# Side-chain swaps in a nanobody against acylphosphatase

The starting design is a 126-residue nanobody that rests its CDR2 and CDR3 loops against a helix and a neighbouring strand of its target, an acylphosphatase from an unclassified Desulfovibrio.

Target sequence: MPEARRCIVEGLVQGVAFRAFSRDKARSLGLSGFVRNLPDGRVETVFSGTPGAMDEFERWLGEEGSPYGRVSRITCAPYSLPDGLLGFEIRF

Starting design: QVQLVESGGGLVQAGGSLRLSCAVSGRTSGTTAVGWFRQAPGKEREFVATIYWYSGYTLYADSVKGRFTISRDTAKNMVFLQMNSLKIEDTALYYCAVRGPTYTVNRRNEEYYNYWGQGTQVTVSS

A model of the two together, with the target as the first chain:
């Protein structure tokens, strides 16, 4: 069973299409999970797939992200993804 | 518990080469990057290189680009730093380090790393 990671992303990350770019990137890597805005201005993302795909998504979140935003900090930890999740979606 | 043991340091003439090794044991699923830092006497510790464990993506300090190569052997839980064309300025205590769960965006920043080895000395003579 592939592991999952949960990352909290800080910076200029809301209102800059960050979730849409994240969804597209995660899907291109074959990851399952979600991305959503938090009320405090941060973004939460949970993702699961091969370890290499998860590394690349995490790298992308920190090094690239939305061309219209700016990530300043990422906090990540292992996570248990609930059964039944398919694909990668934006949650509200 | 994560443990890091560096080896391969020593005395080498300028222009020479050394290969440093870092044995990583006790890694958890959250440790996805391994880096090298160095500290010369009287100076702050500085970033040298990092490698993402699974993808193999690498980053280097400008001062070592083209001379140093970081690599890993995932089967043996080893990370290596091949240092070529060594300069007197490369003299330092070299540390291996592994990522913690909270970090800044910049993998060149030591705050990105939670677990550190004791270091291996590299001395470059003219």
């Amino acid at each position: 069973m592939p592991e999952a990671r949960r990352c909290i992303v800080e910076g200029l990350v809301q209102g800059v299409a960050f979730r849409a770019f994240s969804r597209d990137k995660a899907r291109s890597l074959g990851l399952s999970g979600f991305v959503r805005n938090l009320p405090d201005g941060r973004v939460e993302t949970v993702f699961s797939g091969t370890p290499g795909a998860m590394d690349e998504f995490e790298r992308w979140l920190g090094e690239e992200g939305s061309p219209y935003g700016r990530v300043s900090r990422i906090t990540c930890a292992p996570y248990s993804l609930p059964d039944g999740l398919l694909g990668f979606e934006i949650r509200f | 518990q994560v443990q890091l043991v560096e080896s391969g340091g020593g005395l080498v003439q300028a222009g020479g080469s050394l290969r440093l090794s870092c044995a990583v044991s006790g890694r958890t699923s959250g440790t996805t990057a391994v880096g090298w830092f160095r500290q010369a006497p009287g100076k702050e510790r500085e970033f040298v290189a990092t490698i993402y464990w699974y993808s193999g993506y690498t980053l280097y300090a400008d001062s070592v680009k083209g001379r140093f190569t970081i690599s890993r052997d995932t089967a043996k839980n080893m990370v290596f730093l091949q240092m070529n064309s060594l300069k007197i300025e490369d003299t330092a205590l070299y540390y291996c380090a592994v990522r913690g769960p909270t970090y800044t965006v910049n993998r060149r920043n030591e705050e990105y790393y939670n677990y550190w080895g004791q270091g291996t000395q590299v001395t470059v003579s003219s």

All structures and binding effects described here come from computer prediction, with no laboratory measurement behind them. Residues are numbered sequentially along each chain, not by an antibody scheme.

In the binder's CDR2, Tyr52 lies against target Asp55 and Arg59, Tyr54 against Pro51 and Asp55, and Tyr57 against Arg59. The backbones of binder Tyr54 and Ser55 hydrogen-bond to that same aspartate. In CDR3, Arg99 forms a salt bridge with target Glu58, Tyr103 hydrogen-bonds to it, and Val105 rests on target Gly62, Val71 and Ser72. This is the first working design, and it is replaced only when a swap improves predicted binding.

## Design 1: Arg107Pro

What does Arg107Pro do to predicted binding?

Result: Nothing notable; it holds steady. In CDR3, Arg107 only grazes target Arg59 and Glu63, and proline still grazes Glu63, so there seems little to lose in this pose. The swap is not kept.

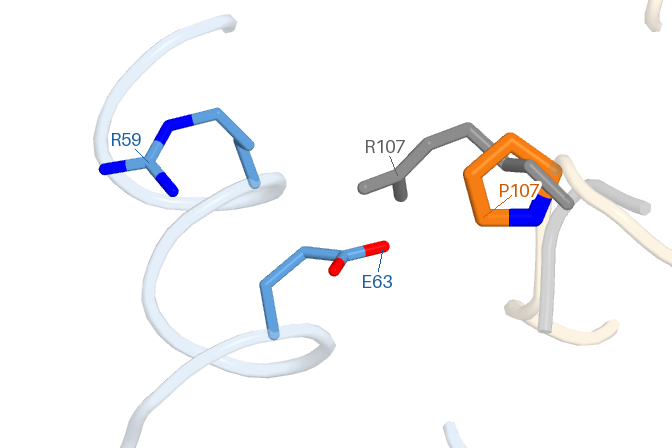
Arg107Pro near target Arg59 and Glu63, with the old side chain gray, the new one orange and target residues blue. These views use one predicted model apiece and draw its polar contacts as dashes; the text counts only contacts that most of the models share.

## Design 2: Tyr52Leu

True or false: compared with the working design, Tyr52Leu changes predicted binding very little.

Result: True. Leucine keeps the CDR2 contact with target Arg59 but gives up Asp55, while binder Thr102 gains contact with target Arg73. A fairly large nonpolar side chain apparently covers for the ring here. With no advantage to leucine, Tyr52 stays.

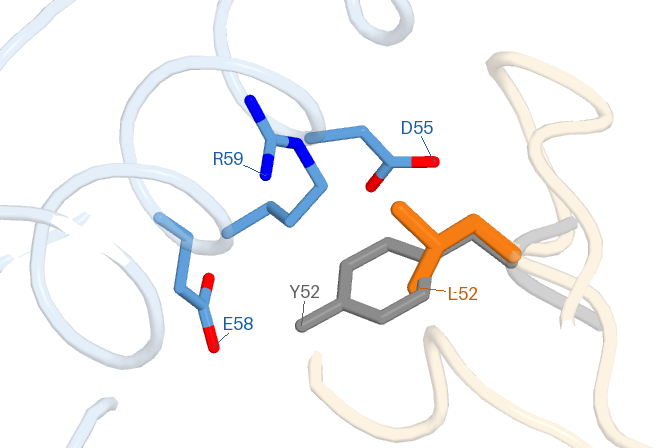
Tyr52Leu beside target Asp55, Glu58 and Arg59.

## Design 3: Tyr52Ser

Is the nanobody a worse binder after Tyr52Ser than the working design is?

Result: Yes, it is predicted to bind worse. Tyrosine lies against target Asp55 and Arg59, whereas the serine variant cannot be placed reliably. Since leucine is tolerated, serine is probably too small and polar to cover this part of the helix. Tyr52 stays.

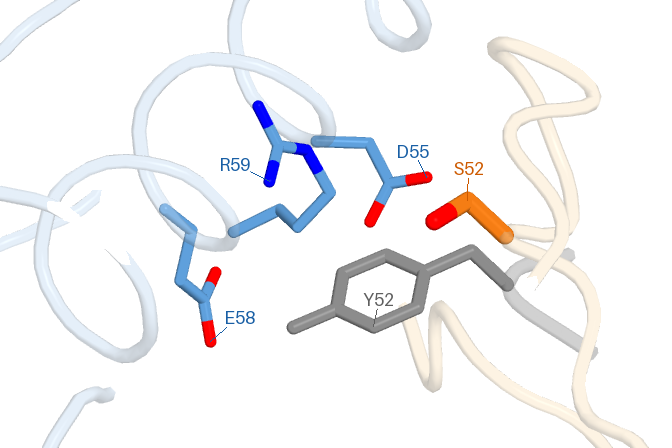
Tyr52Ser with target Asp55, Glu58 and Arg59.

## Design 4: Tyr103Arg

Does Tyr103Arg leave binding unchanged?

Result: No, predicted binding goes down. Tyr103 in CDR3 both touches and hydrogen-bonds to target Glu58. Arginine might seem a natural partner for glutamate, but the variant has no dependable pose, suggesting that charge cannot replace the fit of the ring and its hydroxyl. Tyr103 stays.

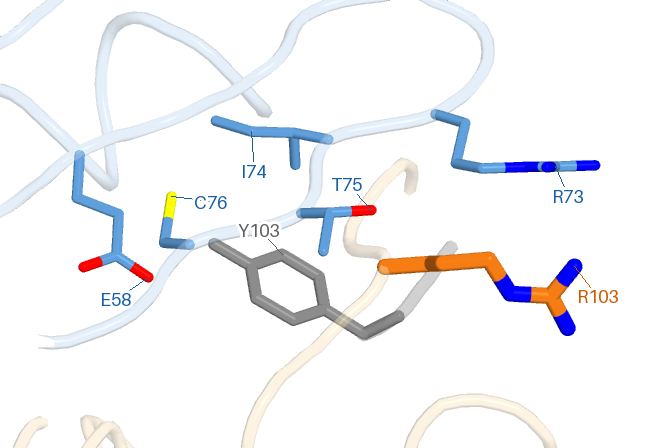
Tyr103Arg near target Glu58 and the stretch from Arg73 to Cys76.

## Design 5: Tyr112Gly

Is the Tyr112Gly variant a stronger binder than the working design?

Result: Yes, it is predicted to be stronger. Neither residue at this CDR3 position keeps a steady contact with the target, so contacts do not explain the gain. Glycine may let the loop settle differently. The swap is carried forward.

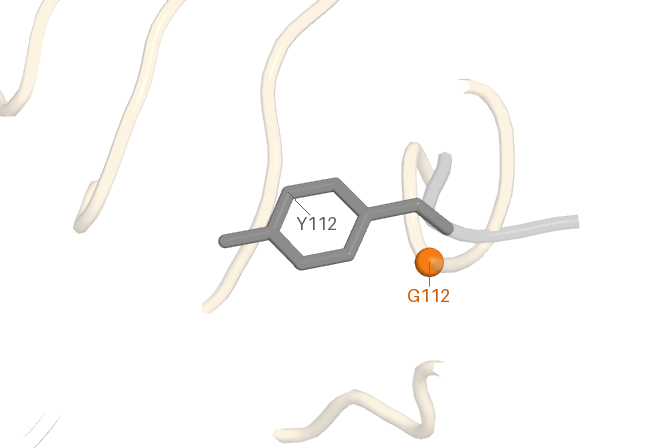
Tyr112Gly, with no target residue close enough to be drawn.

## Design 6: Thr32Gln/Tyr54Trp

Could you please tell me whether Thr32Gln/Tyr54Trp loses or gains affinity relative to the working design?

Result: It gains predicted affinity. In CDR1, Gln32 brushes target Arg5 and Asp55 as threonine does, and also Glu58. In CDR2, Trp54 preserves the packing against target Pro51 and Asp55 and the backbone hydrogen bond to Asp55. Elsewhere, binder Asn109 now touches and hydrogen-bonds to target Glu63.

The larger ring may cover the helix better, but neither swap can be credited alone. Both join the working design.

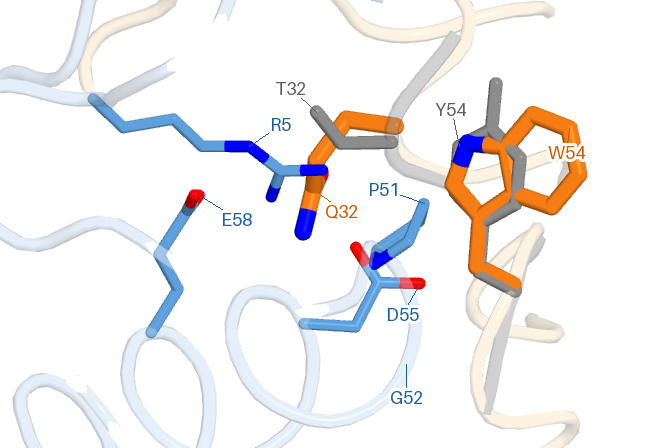
Thr32Gln/Tyr54Trp with target Arg5, Pro51, Asp55 and Glu58.

## Design 7: Tyr52Leu/Pro101Phe

What does Tyr52Leu/Pro101Phe do to binding?

Result: It greatly weakens predicted binding. Leu52 retains tyrosine's contacts with target Asp55 and Arg59, and Phe101 in CDR3 keeps target Pro78 while adding Arg5, so the contacts give no clear reason.

Losing proline's rigidity may unsettle the loop, although leucine's earlier tolerance comes from a different working design and does not clear it here. Neither swap is kept.

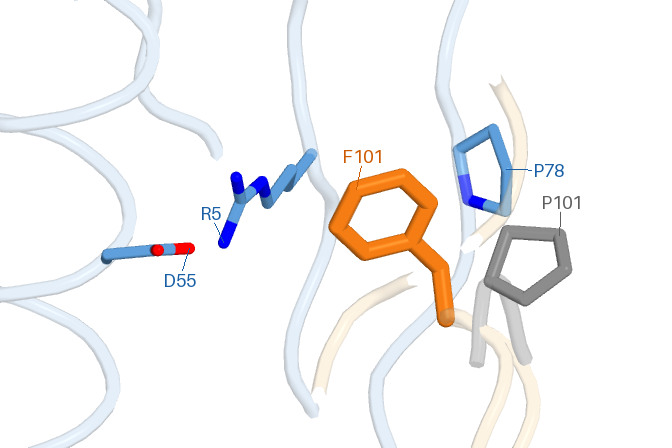
Pro101Phe with target Arg5, Asp55 and Pro78.

## Design 8: Tyr52Arg/Tyr57Arg

True or false: compared with the working design, Tyr52Arg/Tyr57Arg changes binding very little.

Result: False; predicted binding deteriorates sharply. Both CDR2 tyrosines lean on target Arg59, and the variant finds no convincing placement. Replacing rings with positive charges beside an arginine plausibly causes repulsion, though each swap's share is unknown. Both tyrosines stay.

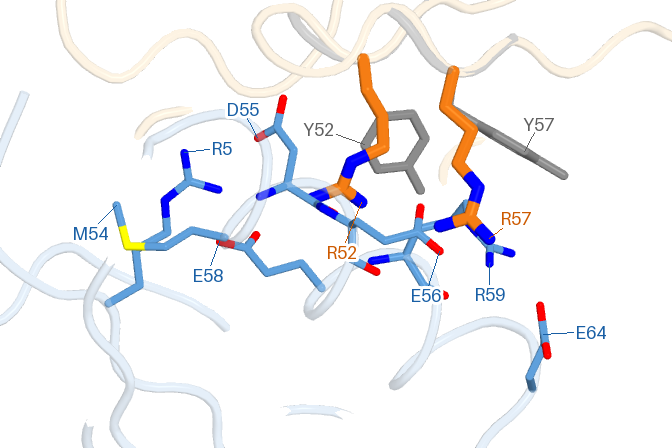
Tyr52Arg/Tyr57Arg laid onto the earlier design's pose, near target Asp55, Glu58 and Arg59.

## Design 9: Val105Arg

Is the nanobody a worse binder after Val105Arg than the working design is?

Result: No, it is predicted to bind far better. In the working design, Val105 of CDR3 now lies against target Ile74 and shares a backbone hydrogen bond with it. Arginine preserves both interactions.

The differences lie elsewhere. Binder Tyr52 gains a hydrogen bond to target Glu63, binder Arg107 gains one to that residue's backbone, and binder Tyr103 meets target Ile74. Binder Asn109 loses its packing against Glu63. A long, positive side chain may suit the nearby target Glu58 and Glu63 and help seat the loops, though no salt bridge from it is seen. The swap is carried forward.

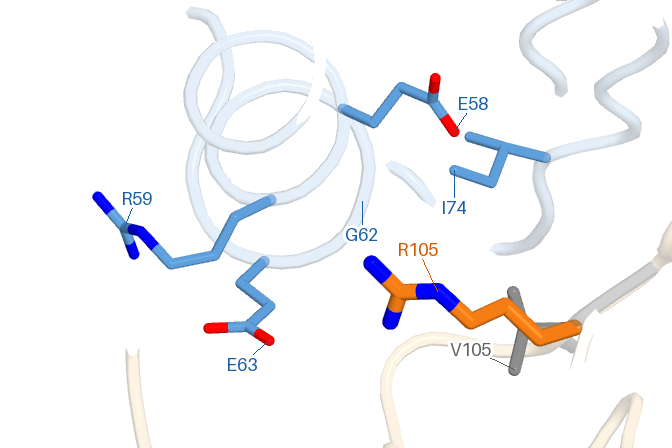
Val105Arg with target Glu58, Arg59, Gly62, Glu63 and Ile74.

## Design 10: Tyr52Arg

Does Tyr52Arg alone leave binding unchanged?

Result: No, computed binding goes down steeply. Arginine touches target Asp55, Glu58 and Arg59 but lacks tyrosine's hydrogen bond to Glu63. Binder Trp54, Tyr103 and Arg107 lose their packing against target Asp55, Ile74 and Val71, respectively.

New contacts, from binder Thr104 to target Thr75 and from binder Arg107 to target Glu63 and Ser72, apparently fail to compensate. The ring seems to help position both loops, and Tyr52 stays.

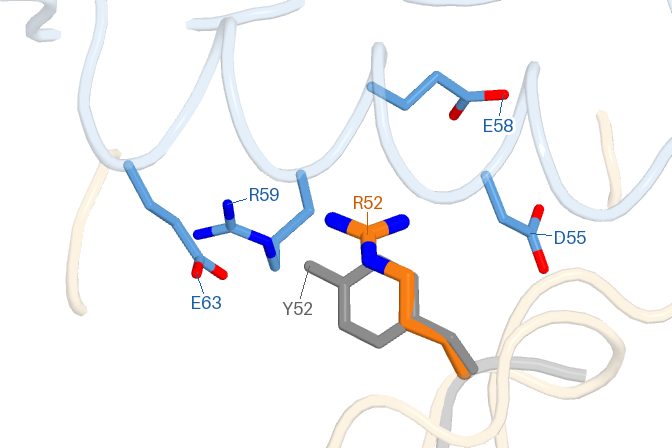
Tyr52Arg among target Asp55, Glu58, Arg59 and Glu63.

## Design 11: Tyr52Val

Is the Tyr52Val variant a stronger binder than the working design?

Result: No, it is predicted to be far weaker. Its pose is uncertain, but short, branched valine probably cannot span target Asp55 and Arg59, and it has no hydroxyl to offer Glu63. Nonpolar character alone seems insufficient. The swap is dropped.

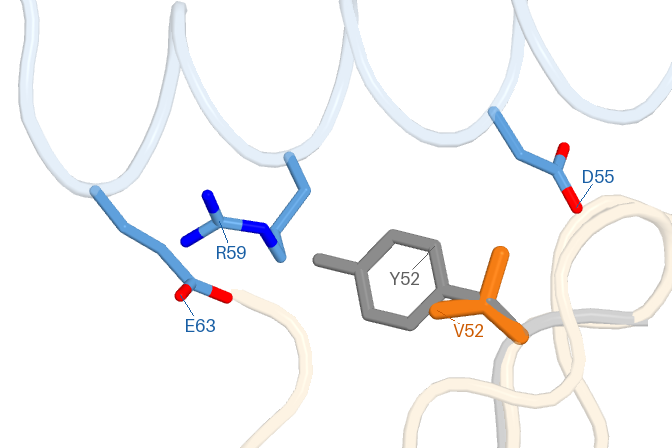
Tyr52Val laid onto the earlier design's pose, beside target Asp55, Arg59 and Glu63.

## Design 12: Tyr52Arg/Arg107Pro

Would you kindly say whether Tyr52Arg/Arg107Pro loses or gains affinity relative to the working design?

Result: It loses a great deal of predicted affinity. The swaps remove Tyr52, which hydrogen-bonds to target Glu63, and Arg107, which bonds to the backbones of target Glu63 and Val71. No reliable pose emerges. Tyr52Arg is very damaging alone, so this pair says little about proline. Neither is kept.

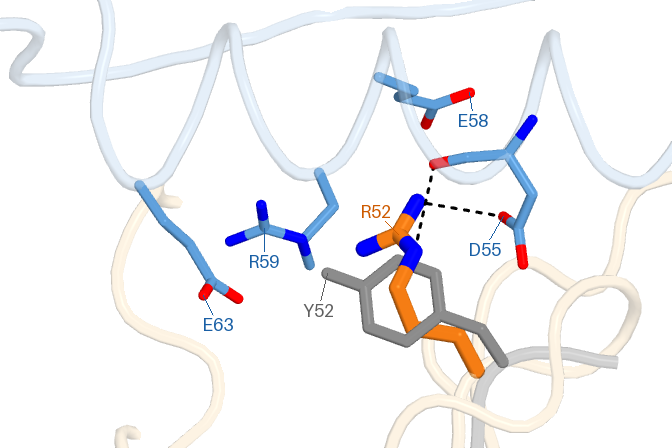
Tyr52Arg with target Asp55, Glu58, Arg59 and Glu63.

## Design 13: Asn106Gln

What does Asn106Gln do to binding?

Result: It weakens modelled binding. Both amides at this CDR3 position only skim target Ser72 and Arg73, leaving the loss unexplained by contacts. The shorter asparagine may better support the loop's shape, and it stays.

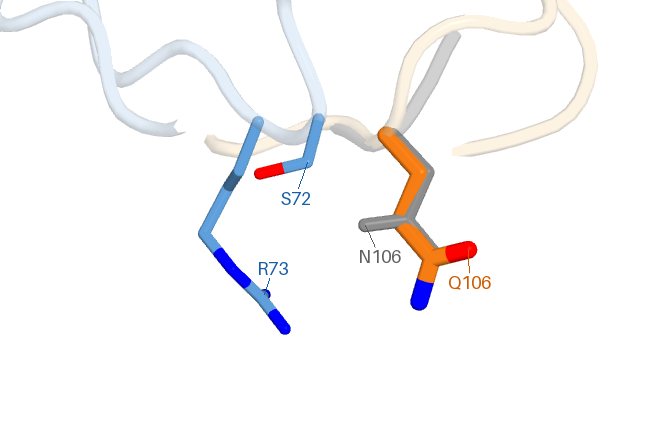
Asn106Gln next to target Ser72 and Arg73.

## Design 14: Tyr52Arg/Tyr103Ser

True or false: compared with the working design, Tyr52Arg/Tyr103Ser changes binding very little.

Result: False; predicted binding deteriorates severely. Binder Tyr103 now bridges helix and strand, hydrogen-bonding to target Glu58, lying against Ile74 and Cys76, and pairing with the Cys76 backbone. Serine is probably too short to do all this, but the variant cannot be placed with confidence, and Tyr52Arg could explain the loss by itself. Both swaps are dropped.

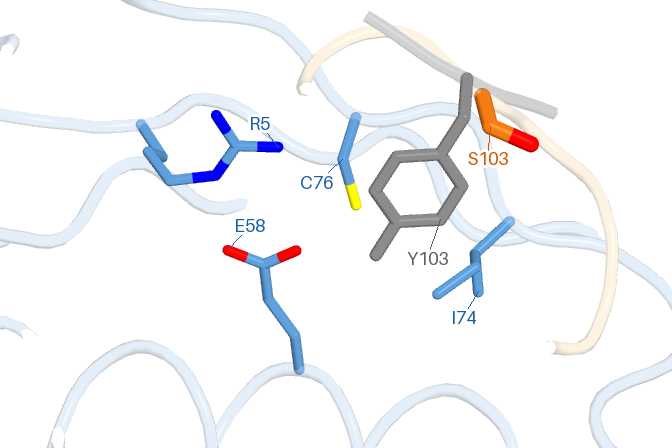
Tyr103Ser laid onto the earlier design's pose, with target Arg5, Glu58, Ile74 and Cys76.

## Design 15: Arg107Pro

Is the nanobody a worse binder after Arg107Pro than the current working design is?

Result: Yes, it is predicted to bind far worse. Arg107 now rests on target Val71 and hydrogen-bonds to the backbones of Glu63 and Val71, despite the like charge of target Arg70 nearby. Proline cannot donate hydrogen bonds, and the variant has no trustworthy pose.

The same swap is neutral in Design 1, probably because the arginine is hardly engaged there. Tolerance can change as an interface develops. Arg107 stays.

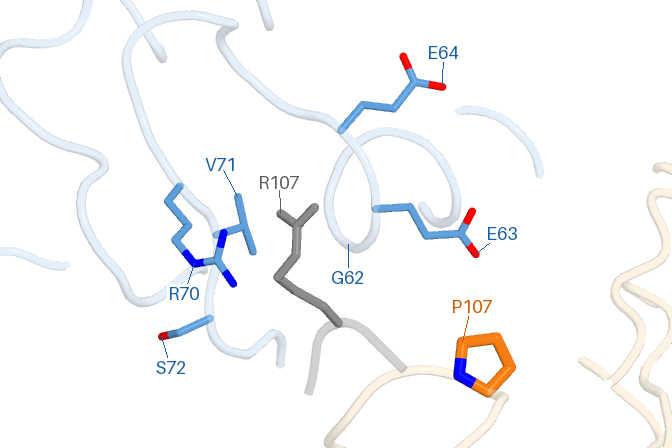
Arg107Pro laid onto the earlier design's pose, near target Glu63, Arg70 and Val71.

## Design 16: Thr102Leu

Does Thr102Leu leave binding unchanged?

Result: No, expected binding goes down. Either CDR3 residue sits against target Ala77, but with leucine the neighbouring binder Pro101 loses its backbone hydrogen bond to target Arg5. The extra bulk may nudge the loop out of line. Thr102 stays.

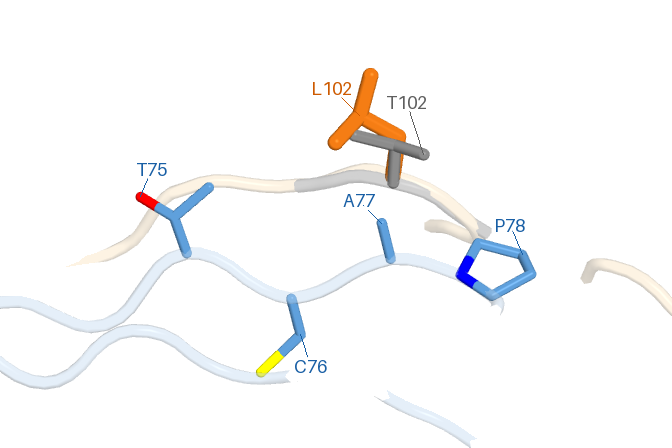
Thr102Leu alongside target Thr75, Cys76, Ala77 and Pro78.

## Design 17: Asn106Asp/Asn109His

Is the Asn106Asp/Asn109His variant a stronger binder than the working design?

Result: No, it is predicted to be much weaker. In CDR3, Asn106 lightly touches target Ser72 and Arg73, and Asn109 hydrogen-bonds to target Glu63. The variant's placement is unresolved. Histidine may disrupt that bond, or aspartate's charge may disturb the loop, but the effects cannot be separated. Neither swap is kept.

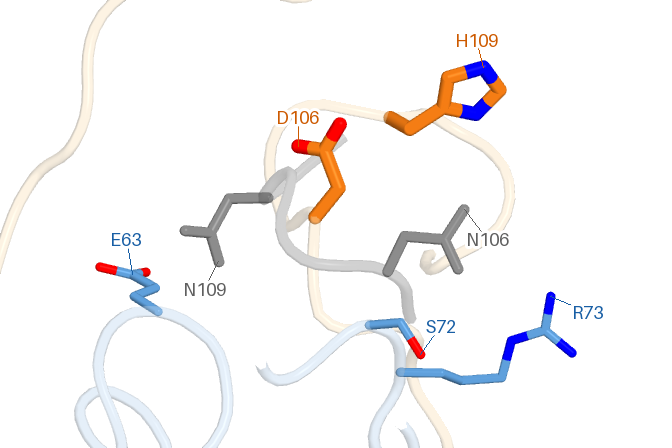
Asn106Asp/Asn109His laid onto the earlier design's pose, with target Glu63, Ser72 and Arg73.

## The final design: Thr32Gln/Tyr54Trp/Val105Arg/Tyr112Gly

Design 9 is the best overall, with a confidently modelled interface and far better predicted binding than the start.

Final sequence: QVQLVESGGGLVQAGGSLRLSCAVSGRTSGTQAVGWFRQAPGKEREFVATIYWWSGYTLYADSVKGRFTISRDTAKNMVFLQMNSLKIEDTALYYCAVRGPTYTRNRRNEEGYNYWGQGTQVTVSS

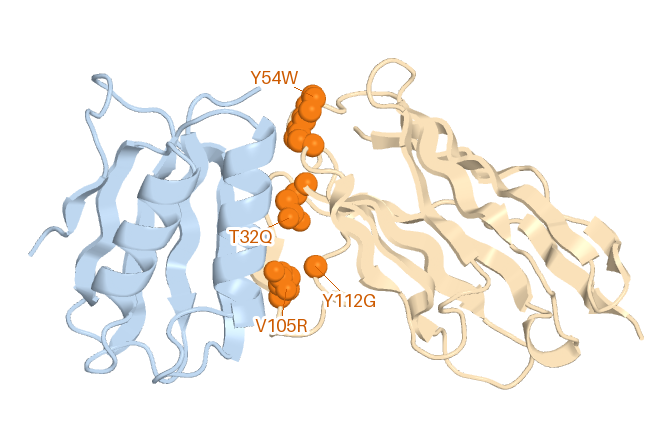
The whole final complex, with the target pale blue, the binder pale orange and side chains that differ from the start as orange spheres.

## What this target wants from a binder

Along the target's helix, the predictions favor aromatic side chains in CDR2: Trp54 over target Pro51 and Asp55, Tyr57 on Arg59, and especially Tyr52, which spans Asp55 and Arg59 and hydrogen-bonds to Glu63.

Along the strand, they favor a CDR3 that pairs backbone to backbone, through Tyr103 with target Cys76 and Arg105 with target Ile74. Arginine is strongly preferred to valine at binder position 105, and Tyr103 also offers a hydroxyl to target Glu58. The binder's hydrogen-bond donors Arg107 and Asn109 engage the region around target Glu63. The favored loop retains Pro101, Thr102 and Asn106, with glycine at position 112, off the interface.

The predictions argue against short side chains or arginine at binder position 52, arginine at 103, leucine at 102, glutamine at 106, and proline at 107 once that position is engaged. Despite the target's acidic residues, they favor added positive charge at position 105 but not in place of the interface tyrosines.